The target is the chemotaxis protein CheX from Bacillaceae.

Target sequence: MSISIEERNRTVRDLLNGTFTSFKNVVPIKHEIKKPQLLGKSLHLQYGVLIGITGDIKGNLILSSNPGVFSSISEVMFGMSLDGDMLASFSGELGNMIAGCLSTIIVENGIKTDITSPTIMEGNTTLSGYEKAIQLTIVMDGTGEMDIFLLLD

Starting binder sequence: MKEDKADLLIKLLKLRYLIPKLPRKNIFSVFKIAYKIAKKYGLSDDEIKEIFKEIFKDYPEYRKEYKEIMRELFR

In silico complex, binder last:
Amino acid sequence: MSISIEERNRTVRDLLNGTFTSFKNVVPIKHEIKKPQLLGKSLHLQYGVLIGITGDIKGNLILSSNPGVFSSISEVMFGMSLDGDMLASFSGELGNMIAGCLSTIIVENGIKTDITSPTIMEGNTTLSGYEKAIQLTIVMDGTGEMDIFLLLD
Amino acid sequence: MKEDKADLLIKLLKLRYLIPKLPRKNIFSVFKIAYKIAKKYGLSDDEIKEIFKEIFKDYPEYRKEYKEIMRELFR
């Protein structure tokens, strides 16, 4: 039997709210959030950080933008615009902080999860095989846009 | 290279300007990233400690955060 629509909608809301709160807690940049959108069967990205979510919920958290946006966030946080392997290291740790904070937040909603080590995705990448994907677009002052994808099994 | 390491040292010292802009709970995470980057560039723990000490020199009000950083990132 599938879980109820109300139960799934509440879980999605908790994840969305938790993701927003986590991003605000981790990234010291003023921002606006666009209306969340449901995605089709695939998504596309140029540069991203994938972190697996396991436990009560199975899926992935993906941070996605052009690498320039990740580099700009590193400039704000470190005083350095990172590139190459250092950018990948920063981006992975940024993903760890956001996903870890999300995991902590949703425990308060009765949702217990663990996160995996981050995977850096670079180049024109298409992802599929998820049941439901929600896009949260964050527009950061003076930095650019980042998409956060919640991929739910 | 030597020039890359010197540039990194200067950039790490600029974290002193970021501290008052961060939520206090995020300070540890920022310095964890700084530690990882510094190690990737070949800085020793002693070098990183001196950099972090210099950064927090102007911020006695952040002593709790400084102590946590020193305890957790350096054993």

Nothing was measured in the laboratory: every structure and every effect on binding described here is a computed prediction.

The first variant combined L18K and Y41F, in the binder's first and second helices, with L22M in the loop between them. L18 had rested against target M77, L22 had grazed target P28, and Y41 had lain on target M86. The set was predicted to be binding-neutral, and the starting design remained the running best. K18 hydrogen-bonded to the backbone of target V76, M22 had no lasting contact, and F41 lay against target D85 and M86. The binder shifted, bringing I37 onto target F90 while parting L8 from target M80 and K32 from target E93. These gains and losses may have cancelled.

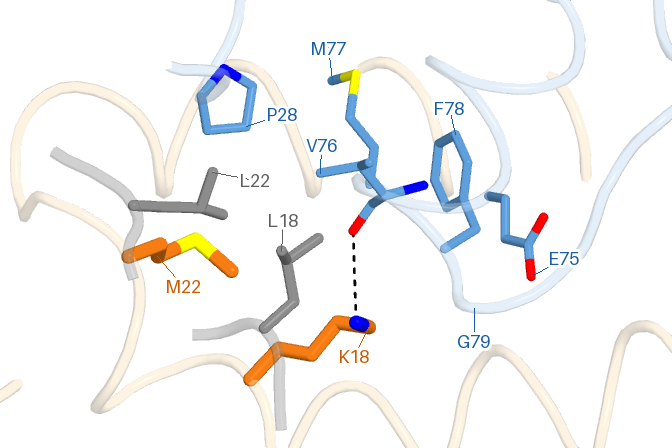
L18K and L22M near target P28, V76 and M77, with old side chains in gray, new ones in orange and target residues in blue. Throughout, dashed lines are the polar contacts of just the one model drawn; a bond that most other predictions lack is treated as absent in the text.

I37K changed a second-helix isoleucine that sat among target F78, L82 and M86. Swapping in lysine was expected to leave a weaker binder, and the change was dropped. The variant could not be placed reliably on the target. A charged amine is costly to bury among nonpolar side chains, which probably explains the loss.

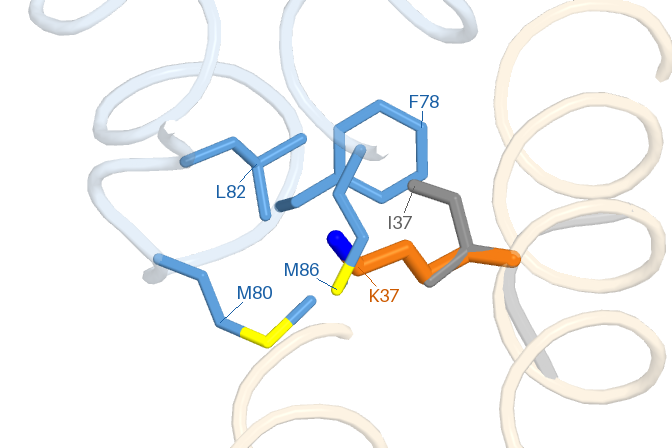
I37K, laid onto the earlier design's pose, with target F78, M80, L82 and M86.

I33Y lay one helical turn away, where isoleucine touched target F78, F90 and E93. According to the structural model, it decreased binding, so I33 stayed. Again no dependable binding arrangement emerged. The tyrosine ring was plausibly too large for the space beside the target's phenylalanines.

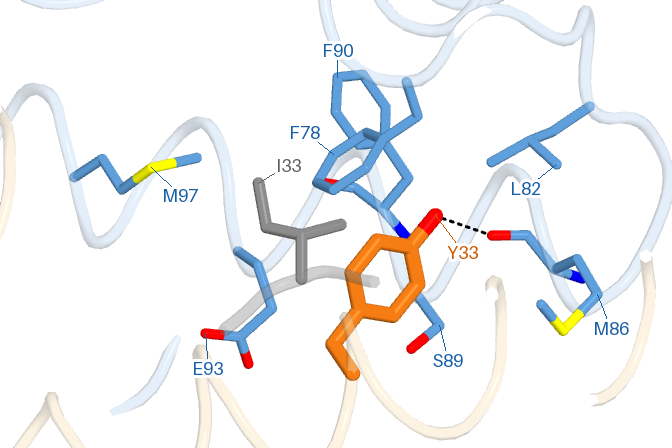
I33Y with target F78, F90, E93 and their neighbors.

L8V shortened a first-helix side chain that had pressed against target M80. Applied to this binder, it yielded a much tighter predicted complex and became the running best. V8 only brushed target M80, but elsewhere L18 reached target P28, P23 met target N25, and K25 hydrogen-bonded to target T104. The smaller side chain may have let the binder settle more favorably, since the new contacts lay far from the change itself.

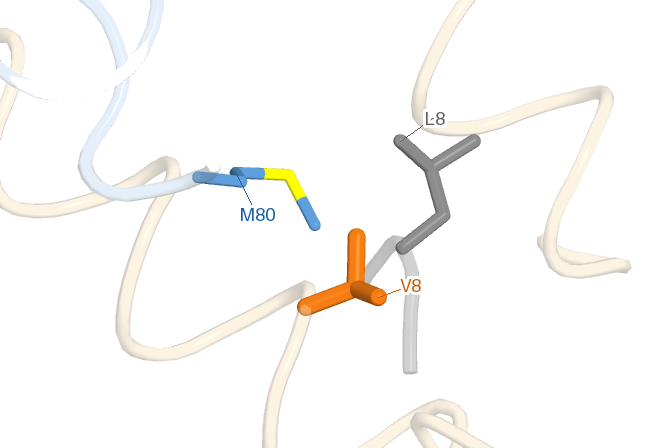
L8V beside target M80.

The next variant carried K11D and K21A in the first helix and K40R in the second. K11 had lain along target M80, K21 had skimmed target N25, and K40 had rested on target M86. The model judged it likely a far poorer binder than the running best, and it was set aside. D11 touched target G79 and M80, A21 still skimmed target N25, and R40 kept target M86 while forming a salt bridge with target D85. These contacts did not explain the loss. Reversing a charge near an acidic target surface might have contributed, but no change was tested alone.

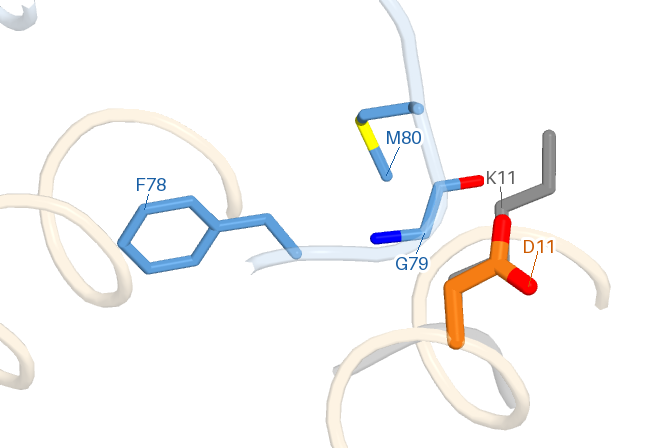
K11D with target F78, G79 and M80.

I33P, A34S and K40Y all fell in the second helix. I33 had contacted target F78, F90 and E93, A34 had just reached target F78, and K40 had met target M86. Set against the running best, the variant's computed binding was far inferior, and it was discarded. The model found no convincing position for it. Proline cannot donate a backbone hydrogen bond and tends to distort a helix, making I33P a natural suspect, although the other changes could have shared the blame.

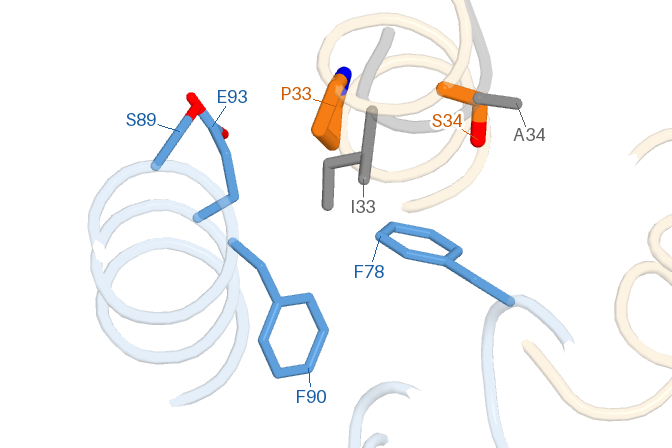
I33P and A34S with target F78, S89, F90 and E93.

V8L, L15G and I33V were then made together. V8 had lightly touched target M80, L15 had leaned on target F78, and I33 had sat against target F78, F90 and E93. The combination was a large predicted loss for binding and was not kept. Its placement on the target was uncertain. V8L undid the earlier gain, while glycine removed a nonpolar contact and probably loosened the first helix, so either could have done harm.

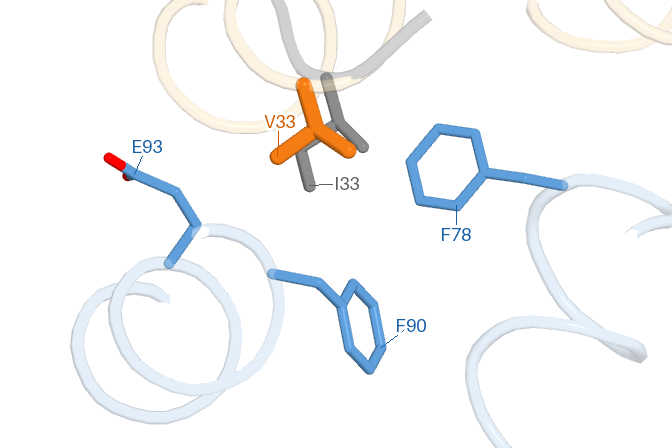
I33V with target F78, F90 and E93.

I33V alone removed one carbon from the side chain facing target F78, F90 and E93. Swapping it in left an about equally good binder in the model, and the running best stood. Valine kept the same partners, apparently because it preserves isoleucine's branched, nonpolar shape. This pointed to V8L, L15G or a combined effect as the cause of the preceding loss.

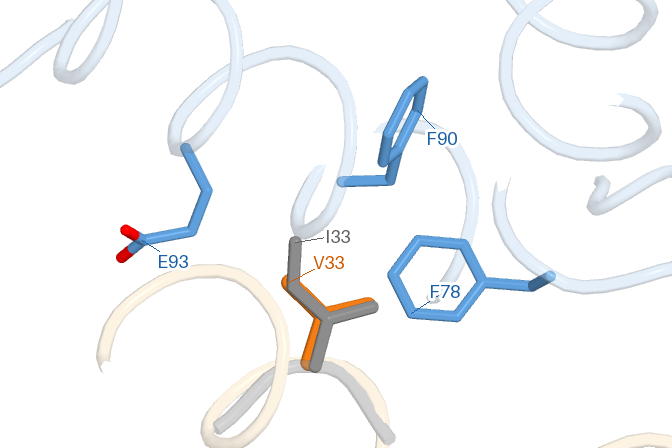
I33V alone, facing target F78, F90 and E93.

I37L, K40M and Y41L altered the later part of the second helix. I37 had nestled among target F78, M80, L82 and M86, K40 had touched target M86, and Y41 had grazed target M80. According to the structural model, the set sharply decreased binding, and it was rejected. L37 lost target M80, whereas M40 and L41 kept the old partners. Binder K32 also left target E93, and K36 left target M86. Altered branching or the missing charge may have unsettled this helix, but the effects could not be separated.

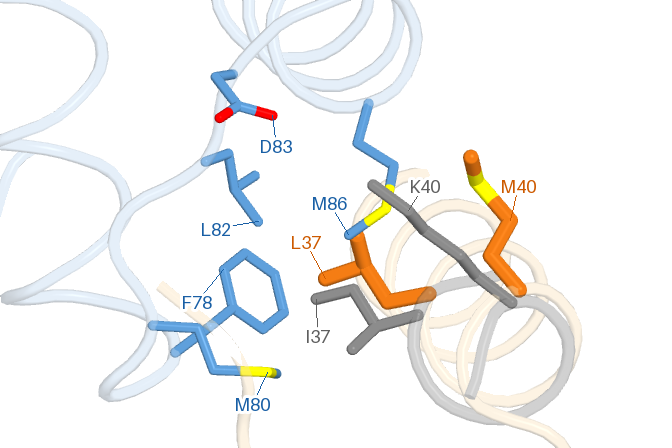
I37L and K40M with target F78, M80, L82, D83 and M86.

The following variant joined L9I in the first helix to V30L and I33V in the second. L9 had no regular target partner, V30 had touched target F78 and M97, and I33 had faced target F78, F90 and E93. The changes yielded a binder predicted to be roughly equivalent to the running best, and were not adopted. I9 stayed clear of the target, L30 kept only target F78, V33 retained its partners, and L22 gained target V26. Such conservative exchanges probably left the overall fit much as it was.

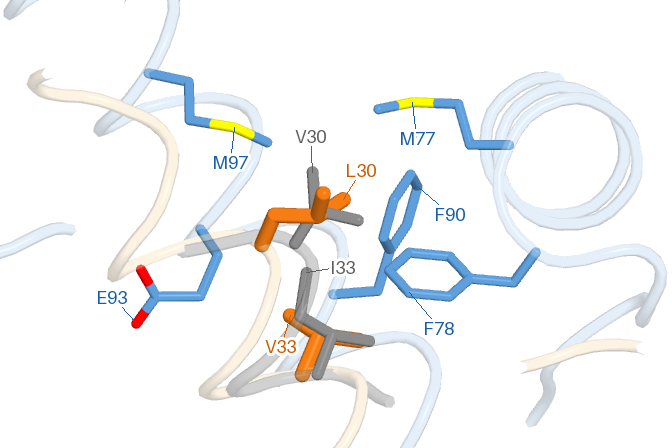
I33V and V30L with target M77, F78, F90, E93 and M97.

N26A replaced an asparagine early in the second helix that lay against target M97. The prediction was a much better binder, and this became the running best. A26 kept the contact with target M97. Binder P23 gained target V26 and C101, and S29 gained target E93, although K25 lost its hydrogen bond to target T104. Alanine favors helices and spares a polar amide from burial beside methionine, which may have allowed the neighboring loop to fit more closely.

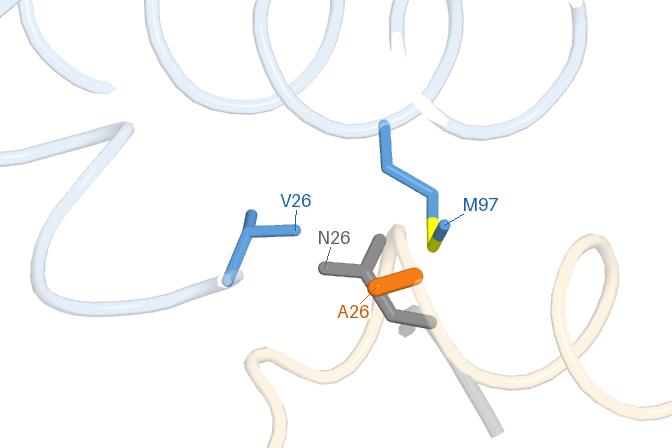
N26A with target V26 and M97.

V30T, A34L and K40I came next, along the second helix. V30 had met target F78 and M97, A34 had brushed target F78, and K40 had lain on target M86. Compared with the running best, modelled binding was far inferior, and the variant was abandoned. It had no trustworthy docked structure. A hydroxyl in a nonpolar patch, crowding at position 34 and the loss of a positive charge were all possible causes.

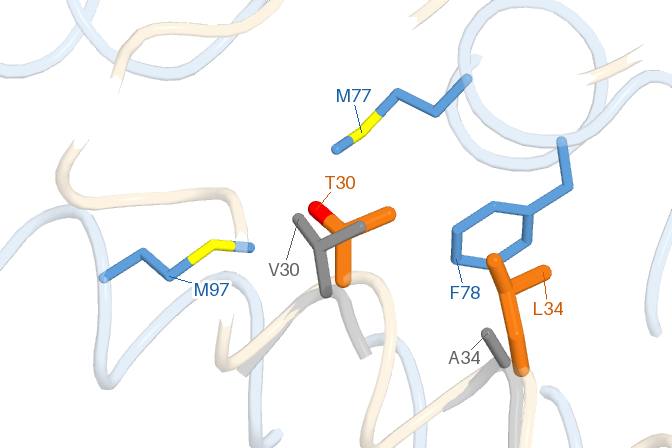
V30T and A34L with target M77, F78 and M97.

V30L by itself enlarged the side chain touching target F78 and M97. It was computed to be binding-neutral and was not retained. L30 held both partners, and L22 again met target V26. The site seemed to have room for either nonpolar residue without rewarding the extra carbon.

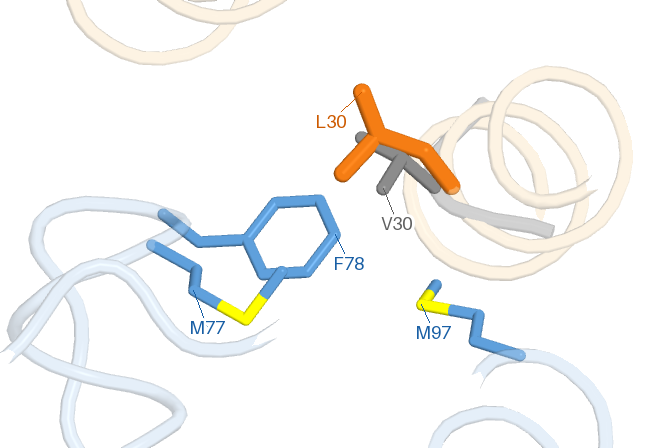
V30L with target M77, F78 and M97.

I33V was tried on the A26 background, where I33 touched target S89 as well as F78, F90 and E93. The swap was expected to leave an equally good binder, so isoleucine remained. Valine gave up only target S89, suggesting that this contact mattered little.

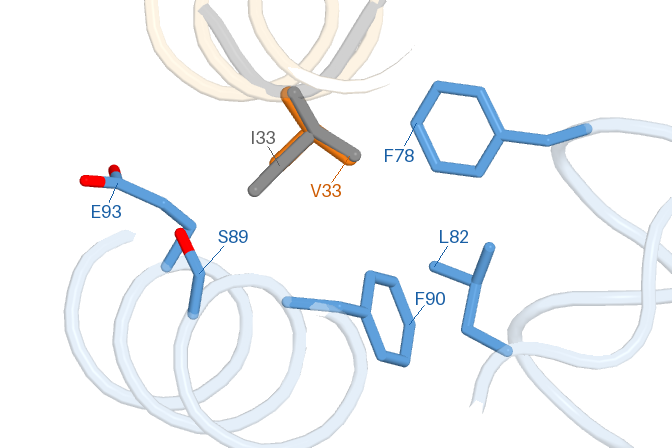
I33V with target F78, L82, S89, F90 and E93.

Another variant combined I19V in the first helix with K25V and V30L in the second. I19 had made no persistent target contact, K25 had skimmed target T104, and V30 had rested on target F78 and M97. According to the structural model, binding increased, and all three changes entered the running best. V19 remained off the target, V25 settled against target C101, L30 kept its partners, and L22 met target V26. Because V30L alone had been neutral, the gain probably required one of the other changes. The nonpolar contact of V25 was an appealing explanation, but K25V was not isolated.

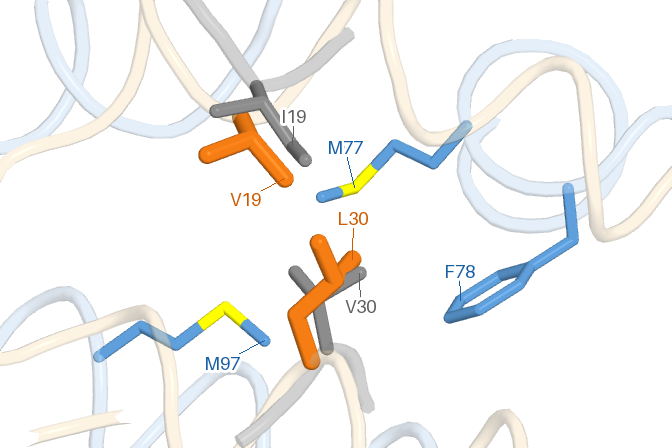
V30L and I19V, with target M77, F78 and M97.

R16K in the first helix and Y62R in a distant loop were paired with I33V. Neither R16 nor Y62 had engaged the target consistently, while I33 had touched target F78, S89, F90 and E93. The set yielded a binder computed to match the running best, and was not carried forward. K16 and R62 stayed off the target and V33 lost only target S89, so the important packing presumably survived.

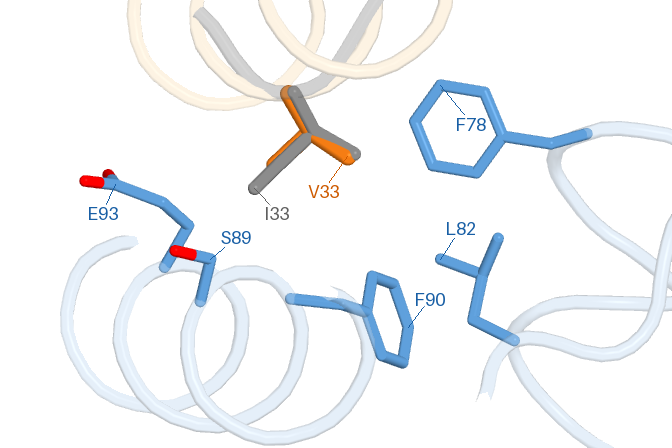
I33V beside target F78, L82, S89, F90 and E93.

R75G removed the side chain of the binder's C-terminal residue, which had no stable target contact. The model placed it about on par with the running best, and R75 was kept. G75 likewise stayed away from the target, as might be expected of a free chain end. Binder E3 picked up target M80 without evident benefit.

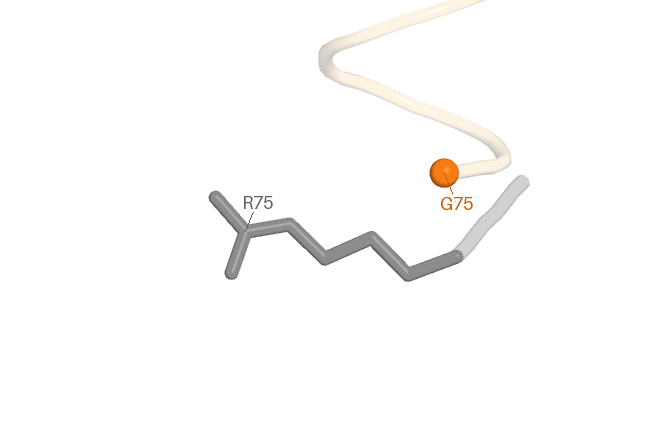
R75G, with no target residue close enough to be drawn.

I33V was then made alone in the running best, where isoleucine still met target F78, S89, F90 and E93. Set side by side, the two designs were practically indistinguishable in predicted binding, and I33 stayed. Valine again kept every partner except target S89, reinforcing the inference that either branched side chain filled the site adequately.

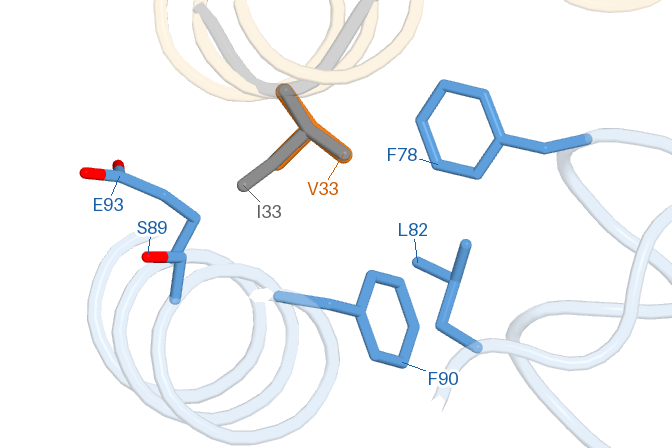
I33V alone, with target F78, L82, S89, F90 and E93.

The best design overall carried L8V, I19V, K25V, N26A and V30L. It was predicted to bind far better than the starting design, and its interface was modelled with confidence.

Final binder sequence: MKEDKADVLIKLLKLRYLVPKLPRVAIFSLFKIAYKIAKKYGLSDDEIKEIFKEIFKDYPEYRKEYKEIMRELFR

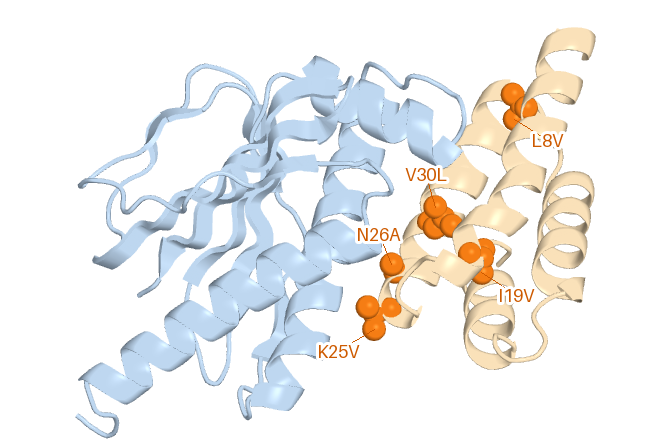
The final complex, with the target in pale blue, the binder in pale orange and side chains that differ from the start as orange spheres.

The predictions favored a nonpolar binder face centered on target F78, which was surrounded by binder L15, L30, I33 and I37. Position 33, also facing target F90, accepted isoleucine or valine, and position 30 accepted valine or leucine. Position 37 did best as isoleucine, reaching target M80, L82 and M86. Smaller side chains were favored at the edges, with valine at position 8 near target M80 and alanine at position 26 against target M97. Binder L18, L22, P23 and V25 extended the nonpolar surface across target M77, P28, V26 and C101.

Polar groups lined the rim. Binder S29 and K32 engaged target E93, K40 formed a salt bridge with target D83, and K11 hydrogen-bonded to the backbone of target G79, although their individual value was not tested. The predictions argued most directly against a charge at position 37 and a large ring at position 33. On the weaker evidence of combined changes, they also discouraged glycine or proline in the contacting helices, a polar residue at position 30, bulk at position 34, and replacement of K11 or K40.